# Fitting a nanobody to a YgjP-like metallopeptidase domain

This site poses a problem of mixed chemistry: acidic and basic side chains lie among hydrophobic ones, spread over helices, loops and a strand. A binder must accommodate both charges without burying polar groups unpaired. The target is a YgjP-like metallopeptidase domain-containing protein, possibly just one domain of it, and the binder is a 120-residue nanobody.

Target sequence: MLRLITREEFIQEIKKWSEELNVEPSTIQMREMKRKVASCSSKGRITFDKSILKMSKKERDEIIVHELLHLRYPSHGKMFKAVLNSYINK

Starting nanobody: QVQLQESGGGLVQAGGSLRLSCAASGSFKRISGMGWYRQAPGKQRELVAHSNRHGDTDYADSVKGRFTISRDNAKNTVYLQMNSLKPEDTAVYYCNAIVRERPFNWDKYWGQGTQVTVSS

The predicted pose of the binder on its target:
């Protein structure tokens, strides 16, 4: 069973989640990251590691939603966790 | 808190074979995938092969049909069988693991690298 997606398909997944979460990143980029698989800057740039394209959809969804929520909730406080869990069905 | 231990590199004549191994150890919950990258002098590091936890594989076009990635999930070990080696395969080969340390926390880990040198 093939689970790999293209960069273009991943960008569409991000756009779908951005609409659902009602947030808008300033830029989205993919590159080879050394240590992390994603990051969100204070100015709303979200960077994803290229290896995400090789992950399962469940793992991709967790990473996308987690990074997008930082646009609204900068810390991992109670509200961040509650909203994250409501969207990620575990 | 993952350590990657590589082995199997060396010097080989063109047309020969090598098998690289990389064992992951340490404190971790789940490995999402493991793979091999390589870096030749003066070039950027490039993906060679990757295998995710569900068995999906991805190969660089330059190695398809010659290299085979495999893994032993019970040992958290990934292998790269390298056949029909060419001088252009000469590089430092790095093991890579993508690990879910905790919910919503993925980190990338790298081995120290092992030299593969293919002489003509």
């Amino acid at each position: 069973m093939l689970r790999l997606i293209t960069r273009e398909e991943f960008i569409q997944e991000i756009k779908k989640w951005s609409e659902e979460l009602n947030v808008e990143p300033s830029t989205i980029q993919m590159r080879e990251m050394k240590r992390k698989v994603a990051s969100c800057s204070s100015k709303g740039r979200i960077t994803f590691d290229k290896s995400i394209l090789k992950m399962s959809k469940k793992e991709r969804d967790e990473i996308i939603v987690h990074e997008l929520l930082h646009l609204r909730y900068p810390s991992h406080g109670k509200m961040f966790k509650a909203v994250l869990n409501s969207y990620i069905n575990k | 808190q993952v350590q990657l231990q590589e082995s199997g590199g060396g010097l080989v004549q063109a047309g020969g074979s090598l098998r690289l191994s990389c064992a992951a150890s340490g404190s971790f919950k789940r490995i999402s995938g493991m793979g091999w990258y390589r870096q030749a002098p003066g070039k950027q590091r490039e993906l060679v092969a990757h295998s995710n936890r569900h068995g999906d594989t991805d190969y660089a076009d330059s190695v398809k049909g010659r290299f085979t990635i495999s893994r032993d999930n019970a040992k958290n070990t990934v292998y790269l069988q390298m056949n029909s080696l060419k001088p252009e395969d000469t590089a430092v080969y790095y093991c890579n693991a993508i690990v879910r340390e905790r919910p919503f926390n993925w980190d990338k880990y790298w081995g120290q690298g092992t030299q593969v040198t293919v002489s003509s």

All structures and outcomes here are model predictions, and experiments might show otherwise. Numbering runs sequentially along each chain, with no antibody scheme. Mutations are always in the nanobody, and each trial is made on and compared with the best design so far, called the reference.

## The CDR loops and their charged partners

Trial 1 combines Ser32Tyr in CDR1 with Asp107Glu in CDR3. Ser32 hydrogen-bonds to the target's Glu59, while Asp107 only grazes the target's Arg35 and Lys36. The pair scores below the reference, and the complex cannot be placed reliably. A tyrosine ring may be too large beside Glu59, though the two changes are not separated here.

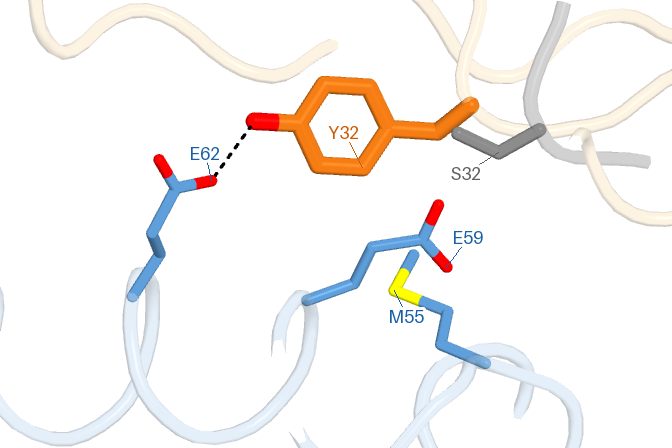
Ser32Tyr near the target's Met55, Glu59 and Glu62, with the old side chain gray, the new one orange and target residues blue. Here and below, any dashes link polar atoms that lie close in one sampled model; only those that persist from model to model count as bonds in the text.

Trial 2 makes Asp56Asn in CDR2 and Lys108Ser in CDR3. Asp56 rests against the target's Leu2. Lys108 forms salt bridges with the target's Glu32 and Asp49 and hydrogen-bonds to its backbone at Met33 and Arg35. The modelled interaction gets much weaker, with no dependable pose. Serine has neither the reach nor the charge for those salt bridges, which makes it the likelier culprit.

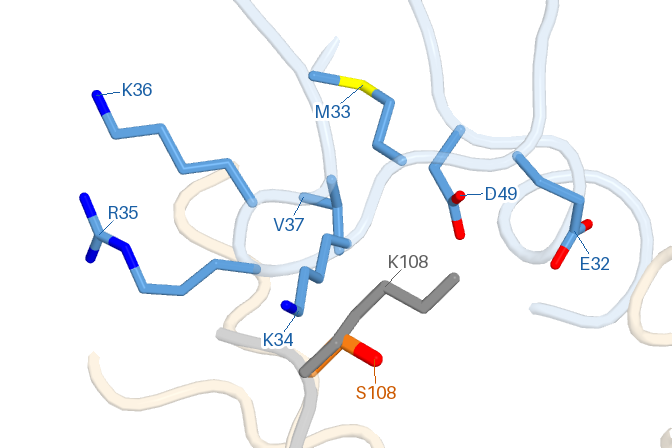
Lys108Ser, laid onto the earlier pose, with target residues Glu32 through Val37 and Asp49.

In trial 3 the mutations are Asn52Asp, Asp58Gln and Trp106Asn. In CDR2, Asn52 hydrogen-bonds to the backbone of the target's Lys54, and Asp58 pairs with that lysine's charge. In CDR3, Trp106 lies against the target's Val37, Glu59, Glu62 and Ile63. This variant is predicted to bind far more weakly, and its position is unresolved. It gives up a hydrogen-bond donor, a charge and a broad ring at once, and any of them could matter.

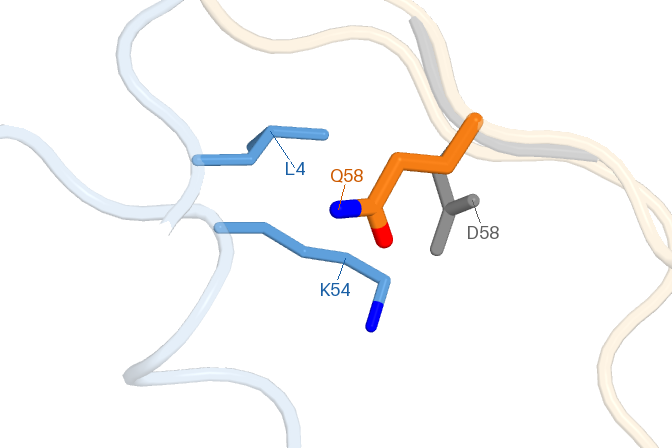
Asp58Gln, laid onto the earlier pose, beside the target's Leu4 and Lys54.

Trial 4 brings together Ser32Ala, His54Asp and Asp107Glu. Ser32 has its hydrogen bond to the target's Glu59, His54 in CDR2 skims the target's Ser56, and Asp107 sits at the edge of the target's Arg35 and Lys36. The combination is computed to be favorable and becomes the reference. Ala32 now packs against Glu59 and Asp54 against Ser56, while Glu107 makes a salt bridge with Arg35, presumably thanks to its extra methylene. The binder's Arg30 also gains a salt bridge with the target's Glu62, though some packing is lost elsewhere. No single mutation can take the credit, but the shared Glu107 points to Tyr32 as the trouble in trial 1.

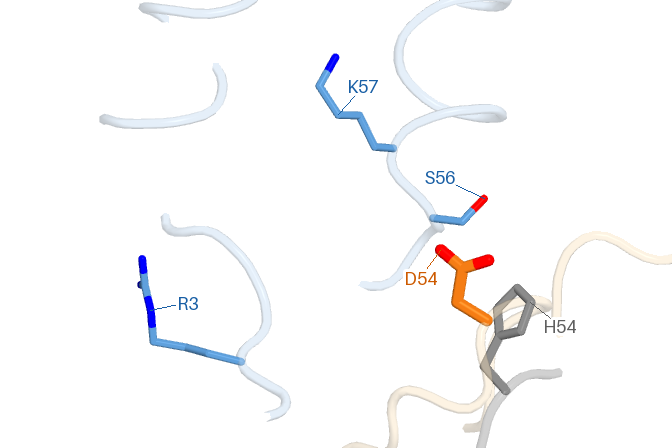
His54Asp with the target's Arg3, Ser56 and Lys57.

## CDR3 along the Met33–Val37 loop

Trial 5 introduces Thr57Phe, Phe104Gln and Lys108Tyr. Thr57 in CDR2 hardly reaches the target's Leu4, Phe104 in CDR3 nestles among the target's His66, His76, Phe80, Lys81 and Leu84, and Lys108 holds the target's Glu32 and Asp49. The result scores below the reference. Phe57 lies along the target's N-terminus with new backbone hydrogen bonds, Gln104 hydrogen-bonds to the target's His66 and Val37, and Tyr108 leans on the target's Ser51. These contacts apparently do not repay the lost hydrophobic packing and salt bridges.

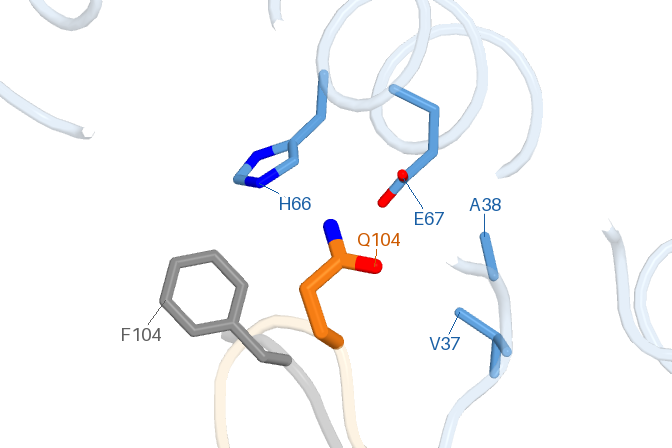
Phe104Gln, with the old binder laid onto the new pose, near the target's Val37, Ala38, His66 and Glu67.

Trial 6 changes two CDR3 neighbors through Lys108Glu and Tyr109Arg. Lys108 sits with its acidic partners, and Tyr109 just brushes the target's Arg35. Predicted binding is much weaker, and no trustworthy arrangement emerges. Repulsion is a reasonable guess, since glutamate would face the target's Glu32 and Asp49, and arginine would approach Arg35.

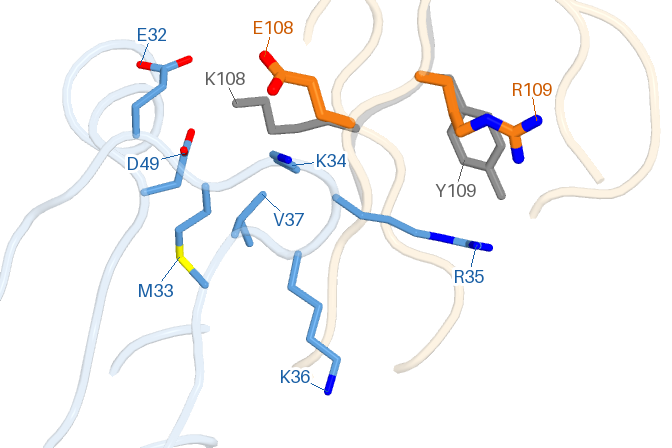
Lys108Glu and Tyr109Arg, laid onto the earlier pose, with target residues Glu32 through Val37 and Asp49.

Trial 7 pairs Arg100Ser with Lys108Arg, both in CDR3. Arg100 forms a salt bridge with the target's Glu62, and Lys108 ties together the target's Glu32, Asp49 and loop backbone. The modelled interaction gets weaker. Ser100 finds no lasting partner, and Arg108 keeps Asp49 and the backbone bonds but lets go of Glu32. The binder's Arg30 also loses a salt bridge to the target's Glu59, so poorer pairing with the target's acids may explain the drop.

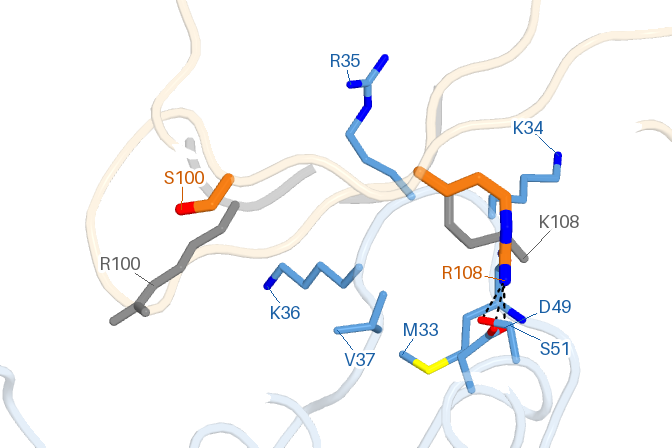
Lys108Arg and Arg100Ser, shown with target residues Met33 through Val37, Asp49 and Ser51.

## CDR2 at the N-terminus and CDR3 at the helices

Trial 8 puts aromatics into CDR2 with Gly55Trp and Asp56Phe. Both old residues lie at the fringe, Gly55 near the target's Leu2 and Asp56 near its Leu2 and Leu4. The change is computed to be unfavorable. Phe56 does pack on the target's Leu2, Arg3 and Leu4, but Trp55 makes no consistent contact. Extra packing on this terminal segment may be worth little, although the contacts alone do not explain a loss.

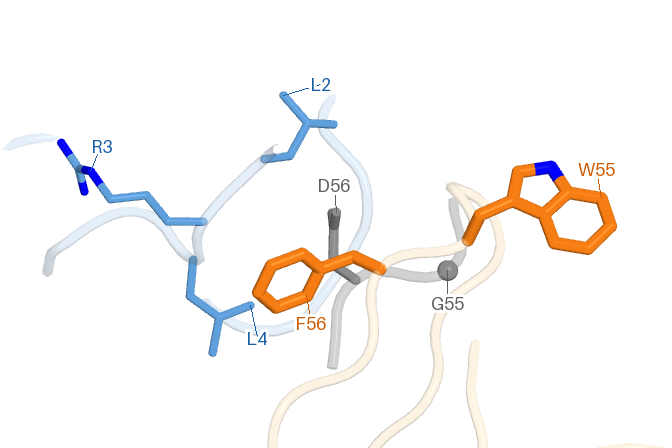
Asp56Phe and Gly55Trp beside the target's Leu2, Arg3 and Leu4.

Trial 9 consists of Asp54Ser and Trp106His. Asp54 packs on the target's Ser56. Trp106 covers the target's Val37, Glu62, Ile63 and His66, hydrogen-bonds to Glu59, and pairs backbone to backbone with Val37. This design is predicted to bind more tightly and takes over as the reference. His106 preserves those hydrogen bonds and the packing on Val37 and Ile63, while Ser54 only skims Ser56. Fewer contacts do not explain a gain; perhaps a smaller, more polar ring suits this partly acidic surface, or shedding the aspartate helps.

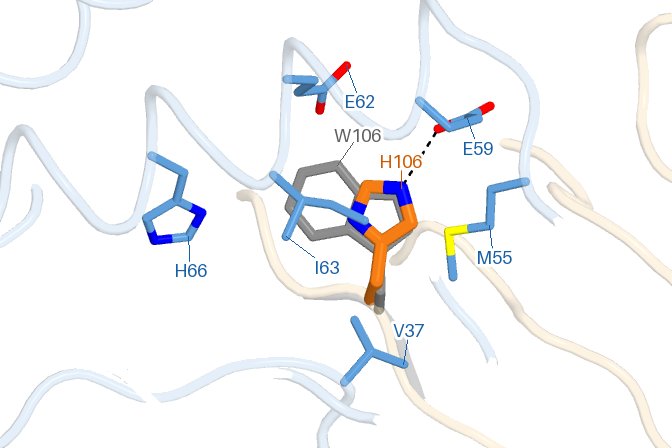
Trp106His among the target's Val37, Met55, Glu59, Glu62, Ile63 and His66.

## Around the target's Lys54 and Ser56

Trial 10 applies Asn52Leu, Asp58Ser and Tyr109Arg. Asn52 hydrogen-bonds to the backbone of the target's Lys54 and packs on its Met55 and Ser56. Asp58 touches the target's Leu4 and pairs with Lys54, and Tyr109 is marginally in contact with the target's Arg35. The variant scores far below the reference and has no well-defined pose. Leucine cannot make the side-chain hydrogen bond and serine cannot make the salt bridge, so both polar holds on Lys54 are probably gone.

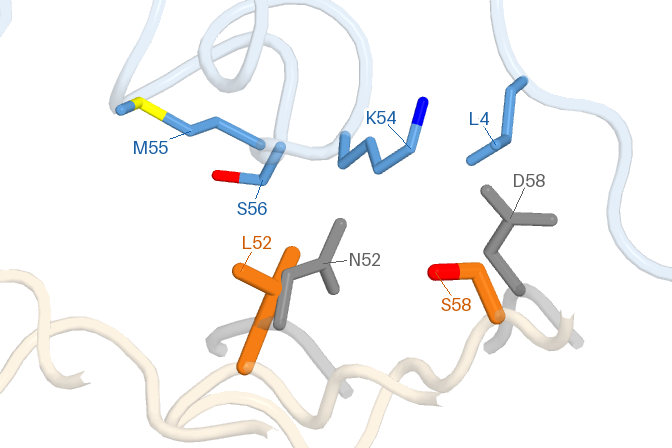
Asn52Leu and Asp58Ser with the target's Leu4, Lys54, Met55 and Ser56.

Trial 11 enlarges two CDR2 residues, His50Trp and Gly55Leu. His50 packs against the target's Lys54, and Gly55 scarcely meets the target's Leu2. Predicted binding is essentially unchanged, so the reference stays. Trp50 packs on the same lysine and Leu55 has no regular partner, suggesting that the added bulk is tolerated but finds nothing new to do.

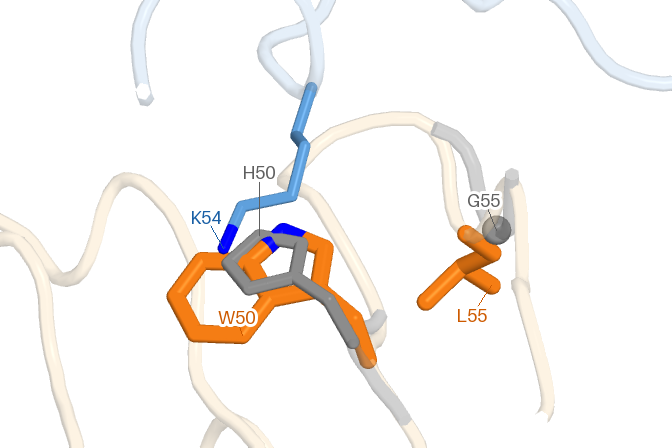
His50Trp and Gly55Leu, shown with the target's Lys54.

Trial 12 touches every CDR with Ala32Ser, Asn52Gln and Phe104Leu. Ala32 rests on the target's Glu59, Asn52 binds the backbone of the target's Lys54, and Phe104 packs on the target's His76, Lys81 and Leu84. Though conservative, the set is computed to be strongly unfavorable, and the docking is uncertain. Glutamine may be too long for the backbone hydrogen bond, but the other changes could contribute as well.

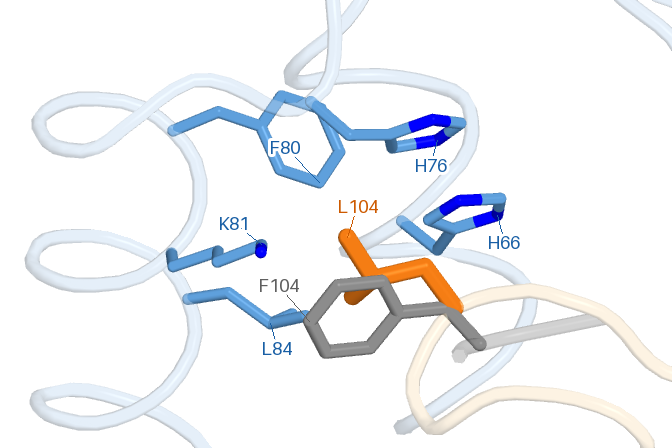
Phe104Leu with the target's His66, His76, Phe80, Lys81 and Leu84.

Trial 13 makes Ser54Trp and Asp56Glu. Ser54 lightly touches the target's Ser56, and the binder's Asp56 lies against the target's Leu2. The modelled interaction becomes far weaker, leaving no credible pose to inspect. Tryptophan may crowd the CDR2 turn where histidine, aspartate and serine all fit, although the glutamate is not cleared.

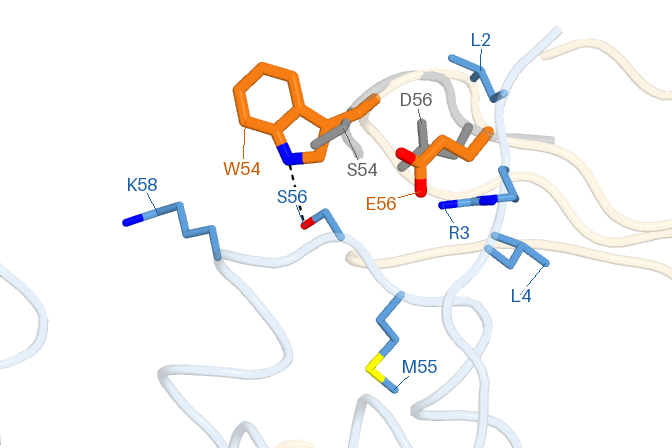
Asp56Glu and Ser54Trp near the target's Leu2, Arg3, Leu4, Met55, Ser56 and Lys58.

## The acidic helix and the patch near Leu84

Trial 14 combines Arg30Glu in CDR1 with Phe104Tyr. Arg30 bridges the target's Glu59 and Glu62, while Phe104 sits against the target's His76, Lys81 and Leu84. The variant is predicted to bind more weakly. Glu30 puts a negative charge close to Glu59, turning attraction into likely repulsion. Tyr104 stays on Leu84 and hydrogen-bonds to the target's Asn85 and, through backbone, His66, but no longer packs on His76 or Lys81.

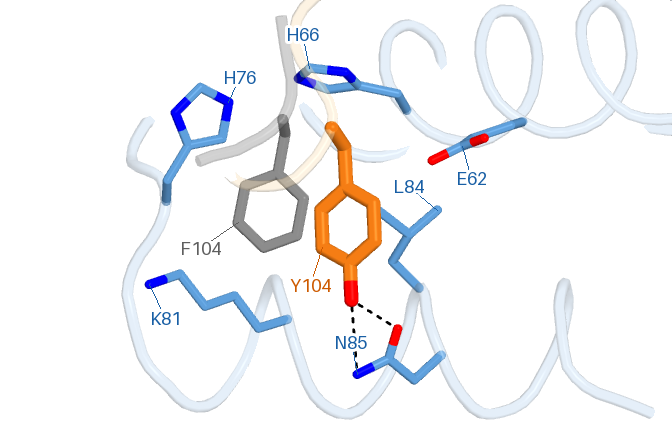
Phe104Tyr among the target's Glu62, His66, His76, Lys81, Leu84 and Asn85.

Trial 15 carries His50Asn, Arg53Lys and Phe104Leu. His50 packs on the target's Lys54, Arg53 in CDR2 forms a salt bridge with the target's Glu59, and Phe104 occupies the patch by the target's Leu84. It scores well below the reference, by a wide margin. Asn50 and Lys53 both slip almost out of contact, whereas Leu104 still packs on the target's His66, His76, Phe80 and Leu84. That hints at the CDR2 losses as the cause, without proving leucine harmless.

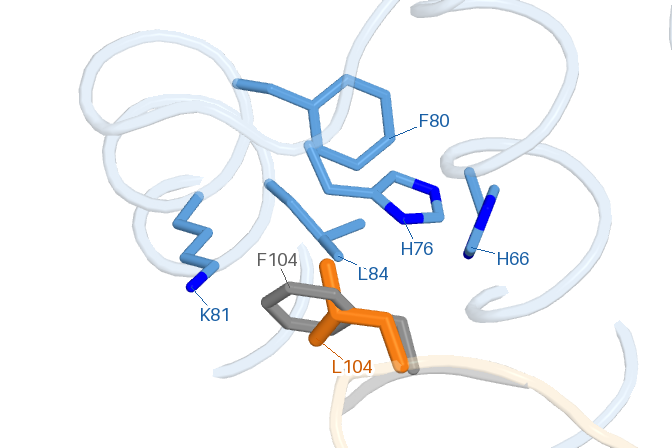
Phe104Leu beside the target's His66, His76, Phe80, Lys81 and Leu84.

Trial 16 tests Arg30Phe with Thr57Trp. Arg30 pairs with the target's Glu59 and Glu62, and Thr57 is only just within reach of the target's Leu4. The computed effect is very unfavorable. Phe30 packs on Glu59 without offsetting its charge, and Trp57 touches only the target's Met1. As with Glu30, the missing positive charge is a plausible cause, though the bulky tryptophan may add to the cost.

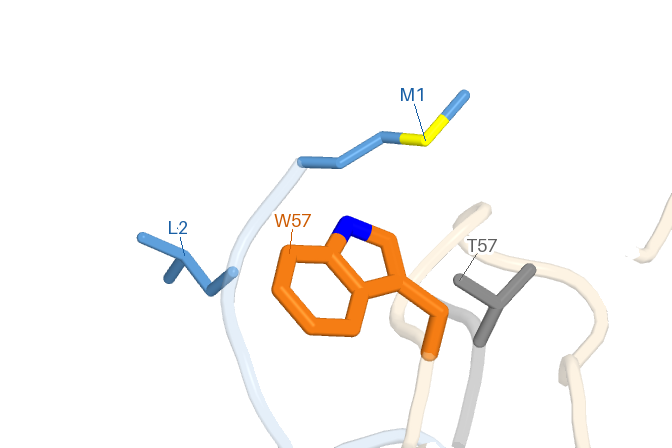
Thr57Trp next to the target's Met1 and Leu2.

## The target's Lys54, Arg35 and His76

Trial 17 makes Asn52Asp, Ser54Thr and Glu107Gln. Asn52 hydrogen-bonds to the backbone of the target's Lys54, Ser54 grazes the target's Ser56, and Glu107 forms a salt bridge with the target's Arg35. Much weaker binding is predicted, and the nanobody has no settled placement. Aspartate lacks asparagine's donor group, and glutamine lacks the charge for Arg35. Every replacement of Asn52 has coincided with an unreliable pose, though always alongside other mutations.

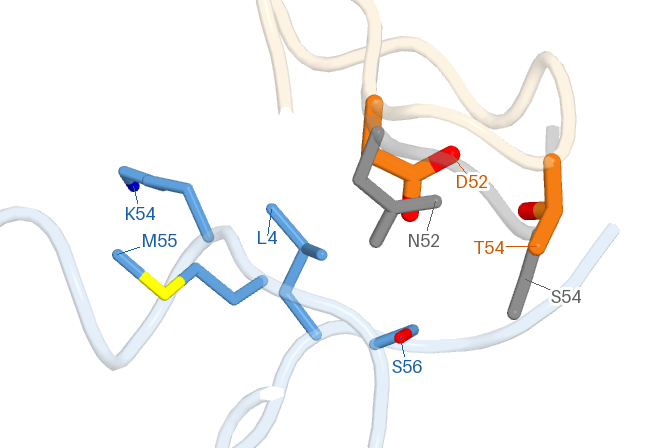
Asn52Asp and Ser54Thr with the target's Leu4, Lys54, Met55 and Ser56.

Trial 18 pairs Gly33Leu in CDR1 with Pro103Asn in CDR3. Gly33 has no persistent contact, and Pro103 merely brushes the target's His76. The modelled interaction gets stronger, and both mutations are kept. Leu33 packs on the target's Lys54, whose long aliphatic stem suits a hydrophobic neighbor, and position 103 gains a backbone hydrogen bond to His76. The binder's Ile98 and Lys108 pick up packing while Phe104 and Glu107 lose some. Filling unused space or freeing the loop from proline could each account for the gain.

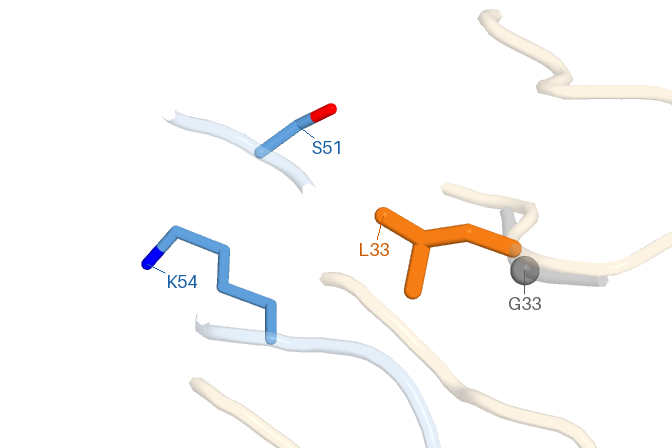
Gly33Leu beside the target's Ser51 and Lys54.

## The assembled interface

The design from trial 18 is the best overall. It differs from the start by Ser32Ala, Gly33Leu, His54Ser, Pro103Asn, Trp106His and Asp107Glu, and is predicted to bind far more tightly, with a confidently modelled interface.

Final nanobody: QVQLQESGGGLVQAGGSLRLSCAASGSFKRIALMGWYRQAPGKQRELVAHSNRSGDTDYADSVKGRFTISRDNAKNTVYLQMNSLKPEDTAVYYCNAIVRERNFNHEKYWGQGTQVTVSS

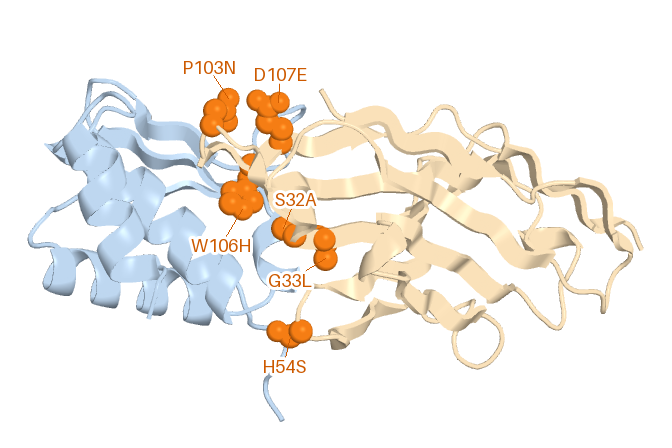
The whole final complex, with the target pale blue, the binder pale orange and side chains that differ from the start as orange spheres.

The predictions favor a binder that answers this target's charges locally: arginines at 30 and 100 for the target's Glu59 and Glu62, Lys108 for its Asp49, and Asp58 for its Lys54. They also favor hydrogen bonds to the target's backbone, from Asn52 to Lys54 and from His106 and Lys108 to the Met33–Val37 loop. Packing comes from a small residue at 32, leucine at 33 against the target's Lys54, Ile98 on its Val37 and Met55, and Phe104 on its Lys81 and Leu84, with Asn103 nearby bonding to its His76.

Because mutations come in groups, each preference is an inference. The patterns to avoid are removing or reversing those charges, replacing Asn52, placing large rings at 32 or 54, and adding aromatics at 55 to 57, where extra contact with the target's N-terminus brings no predicted gain.